A histidine on a helix of the target, a toxin-antitoxin system protein from Mycobacteriales, marks a site that runs from helical surface to a proline-containing loop. The binder is a helical miniprotein of 82 residues. Every structure and effect described here comes from computer prediction, not measurement.

Target sequence: MAGRPHKGDRALIQTRPFDEVLHLVIGRQHAAGIKELSPYLADVLAIHVGREDLVAELGQRQSLPLDQDTDDLLAPYPGRRTLVQTRPHREVWTAVHERQKSAGVSSVSQYVADVLAMHVGREDLVVELGRKEGLPLAM

Starting binder: SSEEYLTKKELLEEYKKLIKELMKLLKRKRVKEGEVKKARREAERLYRIQKRQGYNAALLEYAYYRAKSEIEYLEKKVKKQQ

Predicted structure:
């Protein structure tokens, strides 16, 4: 018997974040010492849906967020998007799909792209999430 | 001992210069292979300095990866021009 669970029941999510968001994500991934993007994204999504118990590699000693003025360090981006993939645990995958539908975002791809924009502190690059007509939250 | 030393701030400035040059190349209809190779050598030189000096900062990784990504796009563009 292995001392760790098998990674086995995972499911695919594809997303097309803006390149600016993706490059910031990869910067955080590398600074955290995580060698591959897909496991990094799976951990981000696990945290996002409240399943820290399913986080595999992100630890408490992550690199600090980038400071403001990141845009001043680098020239403006041309608006391209790049397809990337991740394979979170099925329970995380299911929760992401449920949240996408509840939030009224047009696709899981767009939902995750928006989550990643928030993850790297670029809420200005969120397209749909939290931008819906102001459905009142009951107090 | 004879190896180049850059502070984090100096390294970021070098990445900024490189990215500005890459953006100029991206706007052109035709790009020379030599220009892209020069940019690639510069990106890898900066990254070697970054790693040799033990810098582990998300901002430096971000700058390198942005430069690398734009260089890869330009390399594909050069191949299509042939």
């Amino acid at each position: 018997m292995a001392g760790r669970p098998h990674k086995g029941d995972r499911a695919l999510i594809q997303t097309r974040p803006f390149d600016e968001v993706l490059h910031l994500v990869i910067g955080r991934q590398h600074a955290a010492g995580i060698k591959e993007l897909s496991p990094y994204l799976a951990d981000v999504l696990a945290i996002h849906v409240g399943r820290e118990d399913l986080v595999a590699e992100l630890g408490q000693r992550q690199s600090l967020p980038l400071d403001q003025d990141t845009d001043d360090l680098l020239a403006p981006y041309p608006g391209r998007r790049t397809l990337v993939q991740t394979r979170p645990h099925r329970e995380v995958w299911t929760a992401v799909h449920e949240r996408q539908k509840s939030a009224g975002v047009s696709s899981v791809s767009q939902y995750v792209a928006d989550v990643l924009a928030m993850h790297v502190g670029r809420e200005d690059l969120v397209v749909e999430l939290g931008r819906k007509e102001g459905l009142p939250l009951a107090m | 001992s004879s190896e180049e030393y850059l502070t984090k701030k100096e390294l970021l400035e070098e990445y900024k210069k490189l990215i500005k040059e890459l953006m100029k190349l991206l706007k052109r209809k035709r790009v020379k292979e030599g220009e892209v190779k020069k940019a690639r050598r510069e990106a890898e030189r900066l990254y070697r300095i970054q790693k040799r000096q033990g810098y582990n900062a998300a901002l430096l990784e971000y700058a390198y990866y942005r430069a690398k990504s734009e260089i890869e796009y330009l390399e594909k563009k050069v191949k299509k021009q042939q």

That histidine is target H23, and the binder meets the site mainly through its third helix. All changes are in the binder. Each mutant is compared with the parent sequence, the best design up to that point.

What does E61R/E70L do, given that binder E61 rests against target G27 and H30, and E70 forms a salt bridge with target R80?

Result: It is expected to reduce affinity, and no reliable pose emerges. Leucine cannot pair with R80, and arginine reverses the charge at 61, so either may contribute.

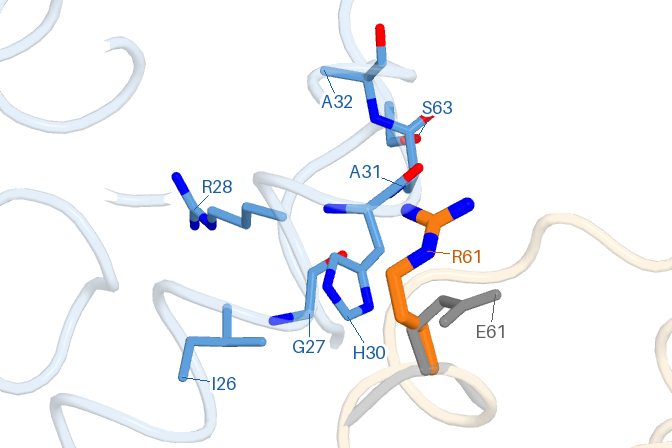
E61R overlaid on the parent pose near target G27 and H30, with old side chains gray, new ones orange and target residues blue, as in all close-ups. The close-ups each come from a single predicted structure, whose polar contacts are dashed; only those that persist from model to model count as bonds in the text.

Binder R66 lies against target H23 and Y77 and hydrogen-bonds to the backbone of A75 and P76. How does R66K/E70L fare, which also replaces the partner of target R80?

Result: Predicted affinity drops, with no dependable binding mode. Lysine keeps the charge but lacks arginine's flat, multi-donor tip, which probably suits the loop backbone. The lost salt bridge could matter as much.

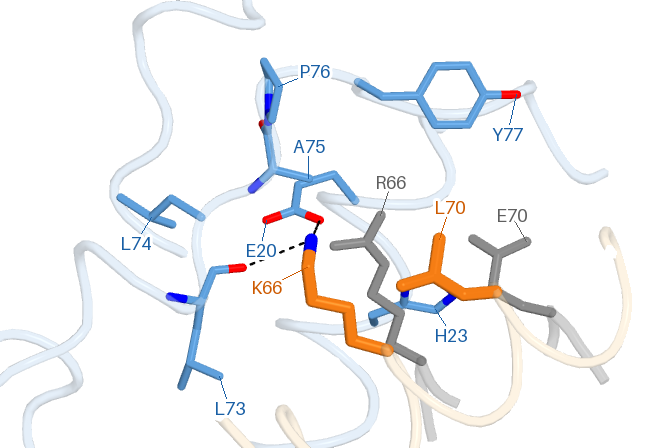
R66K/E70L with target H23, A75, P76 and Y77.

Binder I19, on the first helix, touches target L74, while E61 meets target G27 and H30. What follows from I19M/E61K?

Result: This mutant is expected to reduce affinity, and its placement is uncertain. A positive charge at 61 again accompanies a loss, though the more flexible methionine may share the blame.

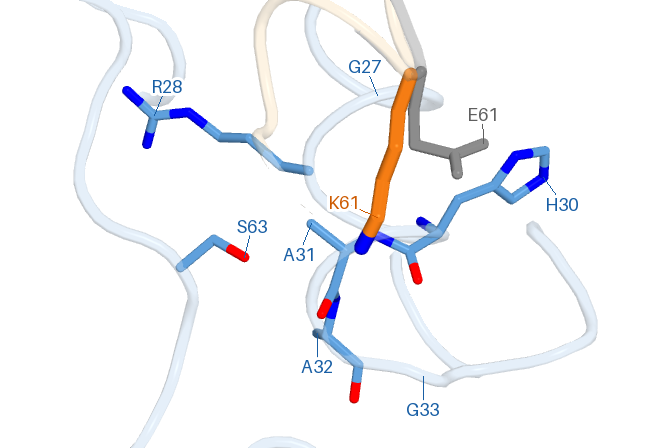
E61K overlaid on the parent pose beside target G27 and H30.

What about A57D/R66E, where binder A57 only grazes target A31 and R66 reaches the backbone of target A75 and P76?

Result: Weaker binding is predicted, without a settled pose. Glutamate cannot donate hydrogen bonds to backbone carbonyls, making R66E the likelier cause.

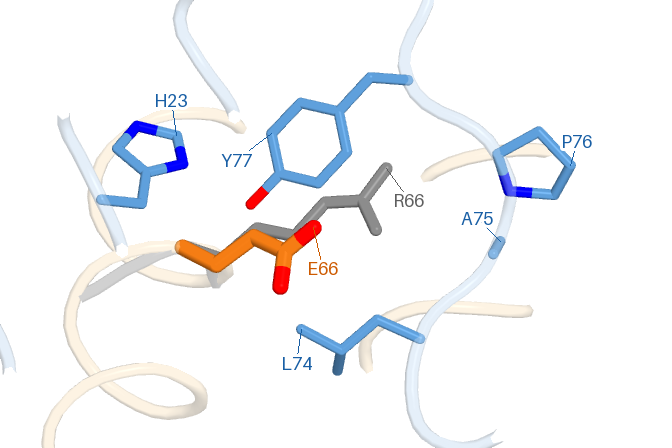
R66E overlaid on the parent pose near target H23, A75, P76 and Y77.

Binder Y65 leans on target I26, and E70 pairs with target R80. How does Y65E/E70N compare?

Result: Affinity is expected to fall, and the pose is unresolved. A charge beside the nonpolar I26 may be unwelcome, and neutral asparagine cannot preserve the salt bridge.

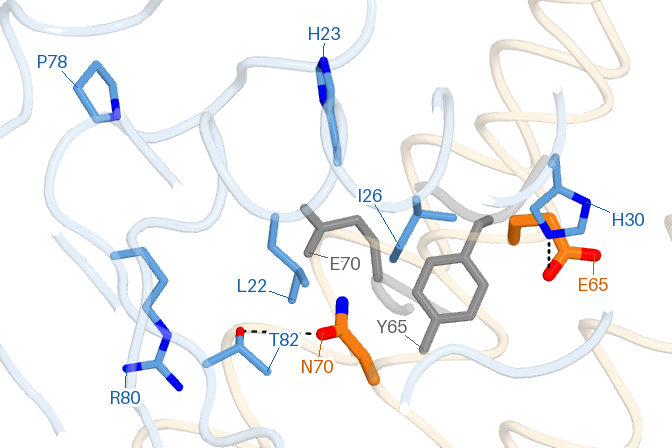
Y65E/E70N with target H23, I26 and R80.

Binder K16 touches target L73, while Y62 contacts target H23, L24, L74 and Y77, hydrogen-bonding to the last. What does K16E/Y62N do?

Result: The pair is expected to reduce affinity and yields no trustworthy complex. Polar asparagine may sit poorly among the leucines, although the charge reversal at 16 is not tested separately.

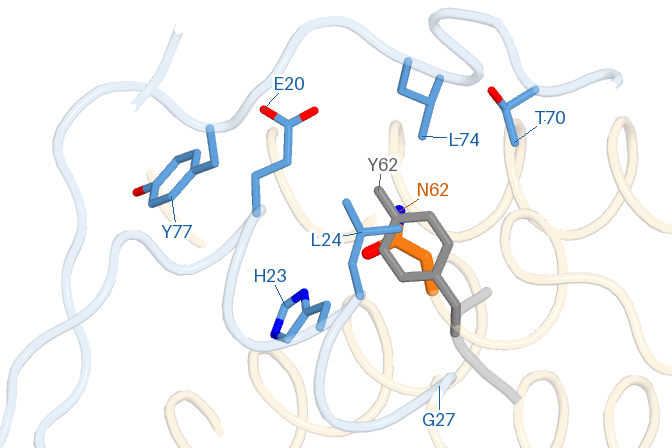
Y62N among target H23, L24, L74 and Y77.

Binder A63 has no consistent target contact, and Y73 just brushes target R80. What is the effect of A63D/Y73M?

Result: Computed affinity declines, and the binder has no clear position. The old contacts do not explain this. One possibility is that aspartate, a poor helix former, unsettles the third helix.

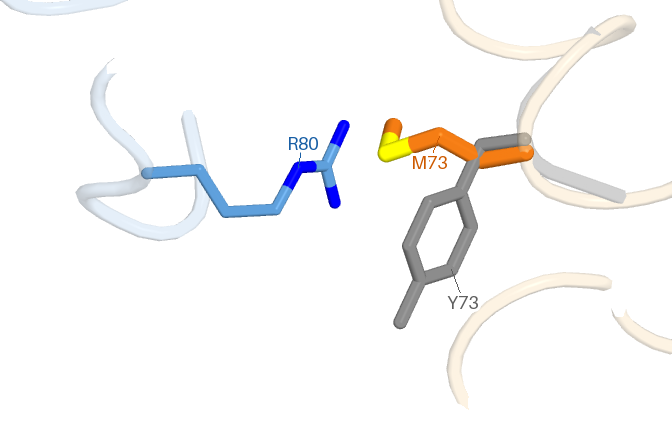
Y73M overlaid on the parent pose beside target R80.

E61N/Y62N replaces binder neighbors that together cover target H23, L24, G27, H30, L74 and Y77. How does it fare?

Result: Reduced affinity is expected, again with no firm pose. Adjacent asparagines may weaken the helix while offering the target little nonpolar surface.

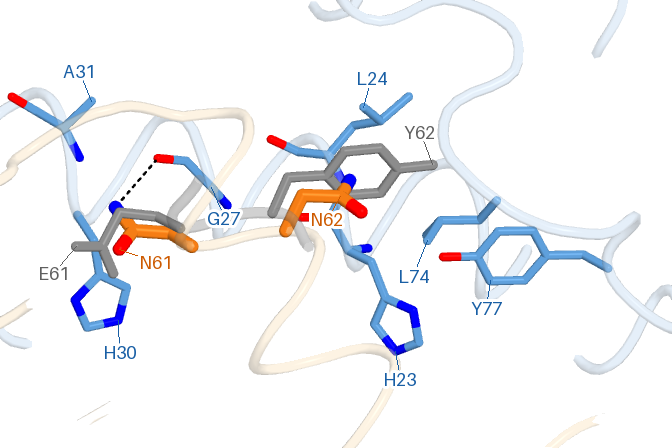
E61N/Y62N with target H23, L24, G27 and H30.

What happens with K16F/E70Y, which puts aromatic rings where the binder meets target L73 and R80?

Result: The prediction is for lower affinity and an uncertain arrangement. Every replacement of E70 so far accompanies a loss, suggesting that its charge matters, though none is made alone.

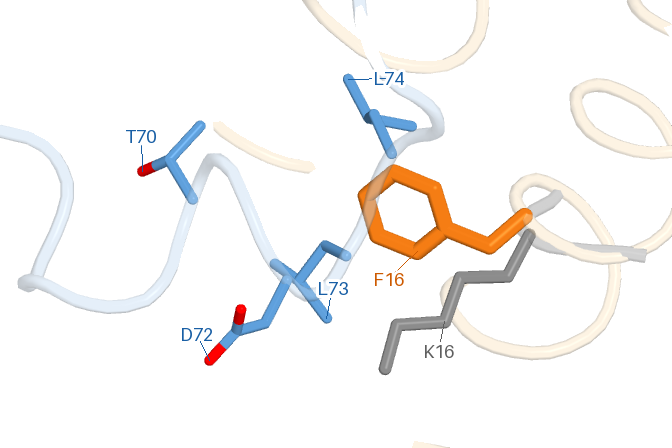
K16F overlaid on the parent pose near target L73 and L74.

Binder Y65 covers target I26, and R66 spans target H23 and the loop around P76. What does Y65D/R66E bring?

Result: It is expected to reduce affinity, with no convincing pose. The likely costs are a carboxylate beside I26 and the loss of arginine's hydrogen-bond donors.

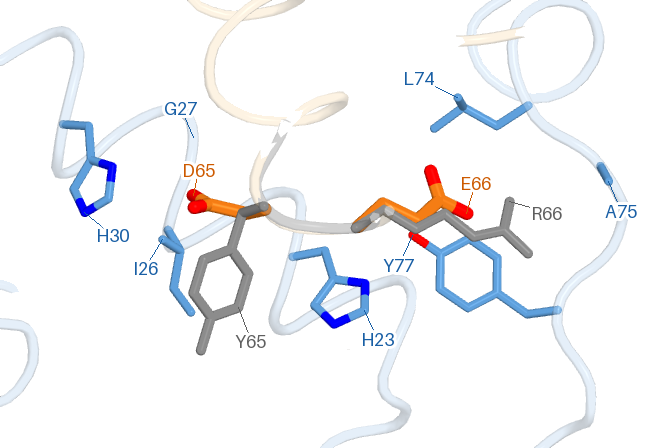
Y65D/R66E overlaid on the parent pose near target H23, I26 and Y77.

How about Y62A/Y65S, which replaces the binder tyrosine contacting target H23, L24, L74 and Y77 and the one on target I26?

Result: This mutant is expected to enhance affinity greatly and becomes the parent sequence. A62 sits against target L24, and S65 hydrogen-bonds to target H23. Binder S69 loses its own bond to H23, and R66 loses its bond to the target A75 backbone. Small side chains may let the helices fit together better, so the tyrosines' many contacts need not have been favorable. Neither change can be credited alone.

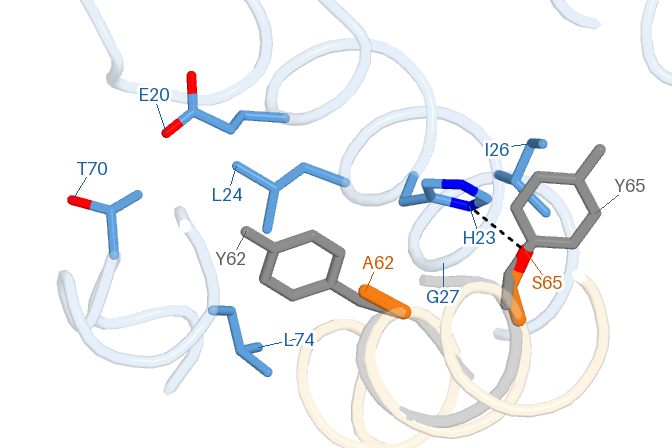
Y62A/Y65S with target H23, L24 and I26.

Binder S65 now hydrogen-bonds to target H23, and E61 still meets target G27 and H30. What does E61R/S65P do?

Result: A large reduction in affinity is expected, and no reliable pose is found. Proline removes the hydroxyl and probably distorts the helix, while arginine again puts a positive charge at 61.

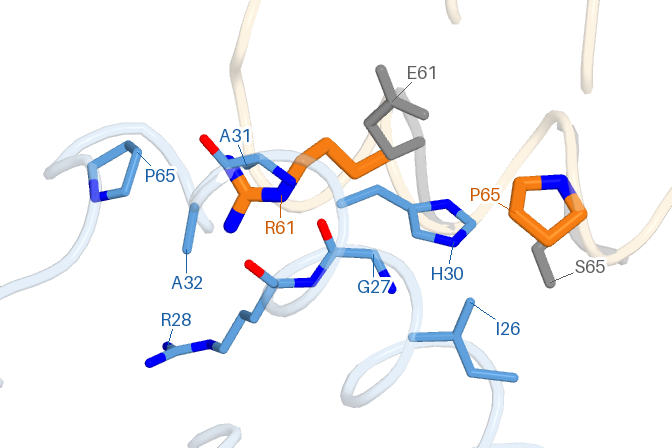
E61R/S65P overlaid on the parent pose near target I26, G27 and H30.

With binder E61 against target G27 and H30, and A62 against target L24, what follows from E61G/A62Y?

Result: Predicted affinity falls sharply. G61 hardly reaches G27 and H30. Y62 contacts target E20, H23, L24 and L73, hydrogen-bonding to E20 and the L73 backbone. Binder K16 and Y73 also gain contacts, with target D72 and R80 respectively. These additions evidently fail to compensate: glycine may loosen the helix, and tyrosine may prevent a close fit.

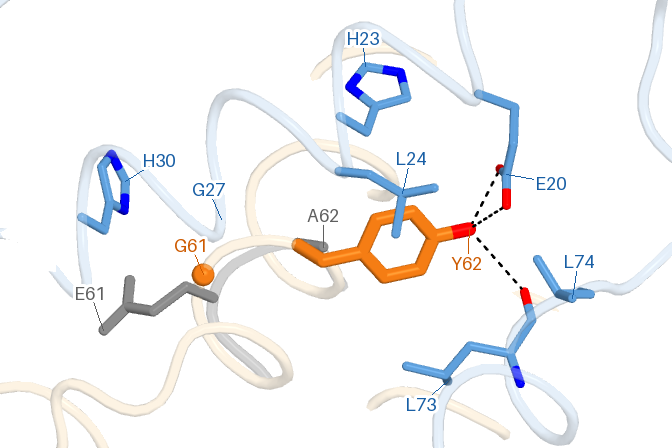
E61G/A62Y with target E20, H23, L24, G27 and H30.

Binder A58 rests on target R28, and L59 lightly touches target L24 and D69. How does A58W/L59E compare?

Result: It is expected to reduce affinity. W58 spreads over target L24, R28, P65 and T70, while E59 only skims target D67, Q68, T70 and L73. Binder K16 picks up target D72, and A63 picks up target L73. Glutamate may be repelled by this acidic stretch, or tryptophan may be too bulky.

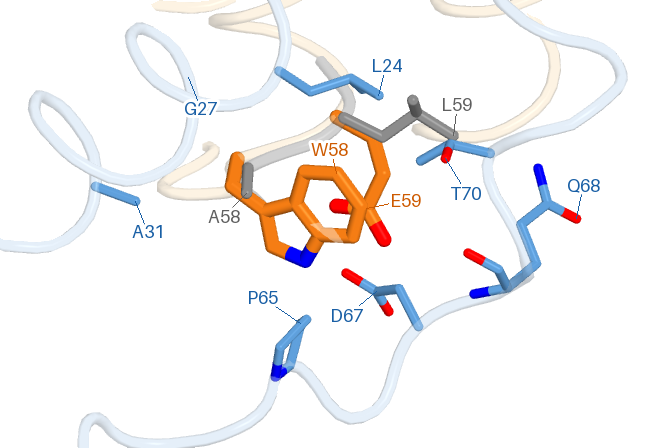
A58W/L59E near target L24, P65, D67 and T70.

What is the effect of A62Q/S69L, where binder A62 touches target L24 and S69 makes only faint contact with target H23?

Result: Lower affinity is expected, and the binder shifts. Q62 hydrogen-bonds to the target H23 backbone and meets G27, while L69 grazes target D19, H23, R80 and T82. Binder L26 gains target Y77, but the binder-to-target contacts from A58 to R28 and E61 to G27 vanish, as does the S65 bond to H23. The larger side chains probably push the helix out of its seat.

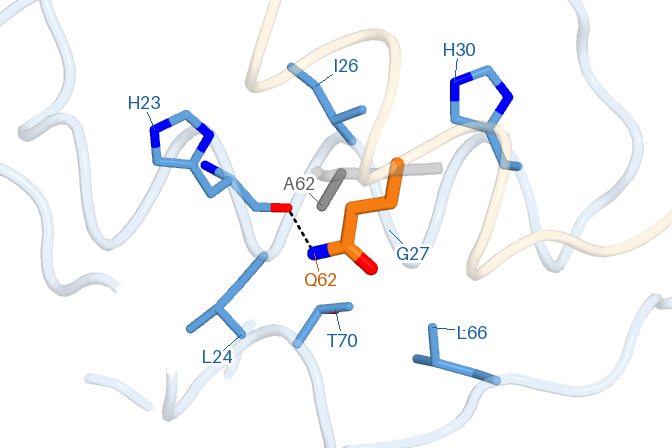
A62Q with target H23, L24 and G27.

Binder A57, in a loop, grazes target A31, and Y73 has no lasting contact in this parent sequence. What does A57D/Y73H do?

Result: The mutant is expected to enhance affinity and is the new parent sequence. H73 lies against target R80, while D57 still only grazes A31. The new contact may help, and aspartate may stabilize the start of the third helix. A57D also appears in the earlier loss with R66E, which strengthens the suspicion against R66E.

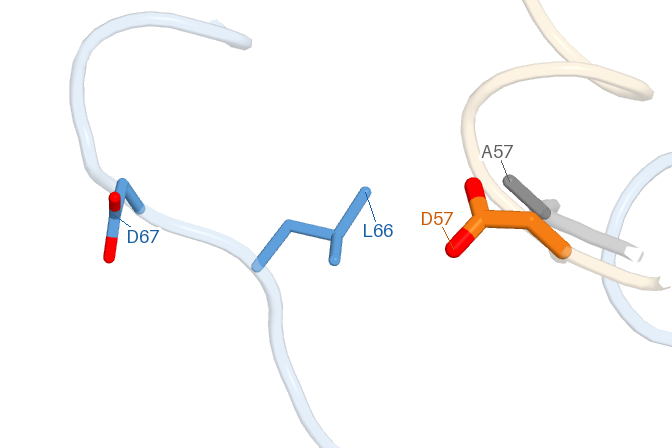
A57D near target L66 and D67.

Binder Y15 makes no regular target contact, and A63 just brushes target L74. How does Y15G/A63P fare?

Result: Affinity is expected to drop steeply, with no dependable pose. Interface contacts offer little explanation. Glycine and proline both disfavor helices, so the binder's own fold probably suffers.

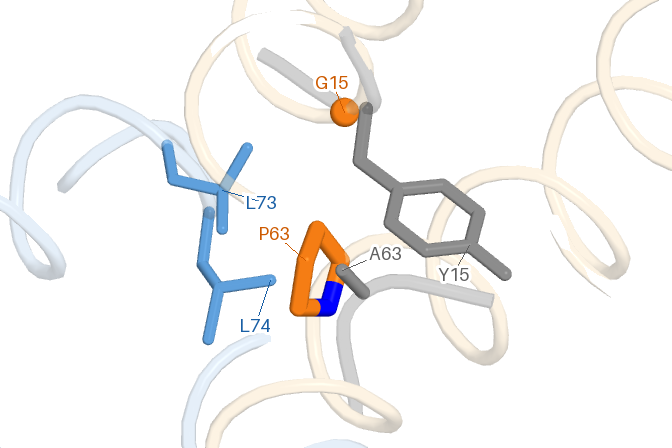
Y15G/A63P overlaid on the parent pose near target L73 and L74.

In the current parent sequence, binder L59 touches target L73, and E61 meets target G27 and H30. What does L59I/E61Y bring?

Result: Enhanced affinity is expected, and both changes are kept. I59 contacts target D69, while Y61 covers target G27, H30 and A31. A flat ring plausibly suits the surface left open by glycine and alanine, and shows that 61 need not be acidic. The isoleucine's share is unknown.

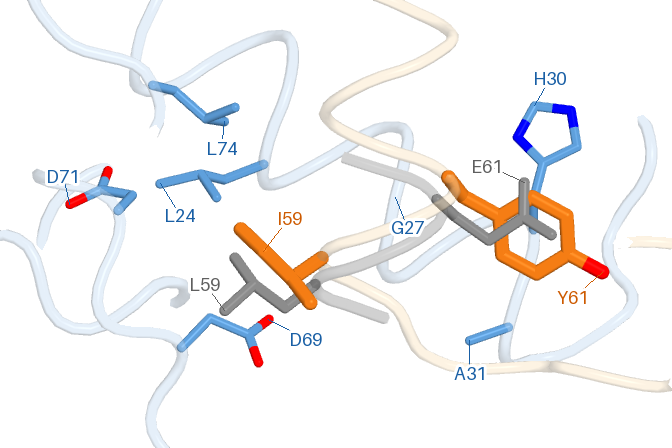
L59I/E61Y with target G27, H30, A31 and D69.

The best design overall carries A57D/L59I/E61Y/Y62A/Y65S/Y73H. It has a confidently modelled interface and is expected to bind far more strongly than the starting binder.

Final binder: SSEEYLTKKELLEEYKKLIKELMKLLKRKRVKEGEVKKARREAERLYRIQKRQGYNDAILYAAYSRAKSEIEHLEKKVKKQQ

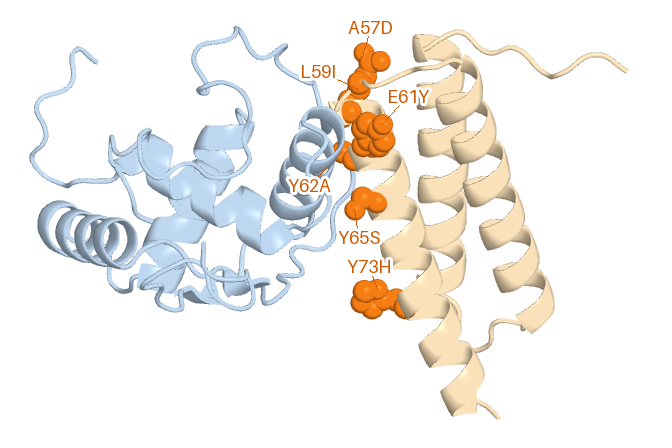
The final complex, with the target pale blue, the binder pale orange and side chains that differ from the start as orange spheres.

For this target, the predictions favor a well-formed helix with small side chains at its center: alanine at binder 62 against target L24, and serine at 65 bonding to target H23 and touching I26. On one side, they favor an aromatic ring at 61 over target G27, H30 and A31, with A58 on target R28, nonpolar I59 by target D69, and N56 bonding to the target A31 backbone. On the other, they favor R66 against target H23 and Y77 and bonded to the P76 backbone, with E70 and H73 meeting target R80.

They disfavor glycine or proline within the helices, positive charge at 61, larger residues at 62, acids at 59, 63, 65 or 66, and loss of the acid at 70. Because every mutant carries two changes, these preferences for individual positions remain inferences.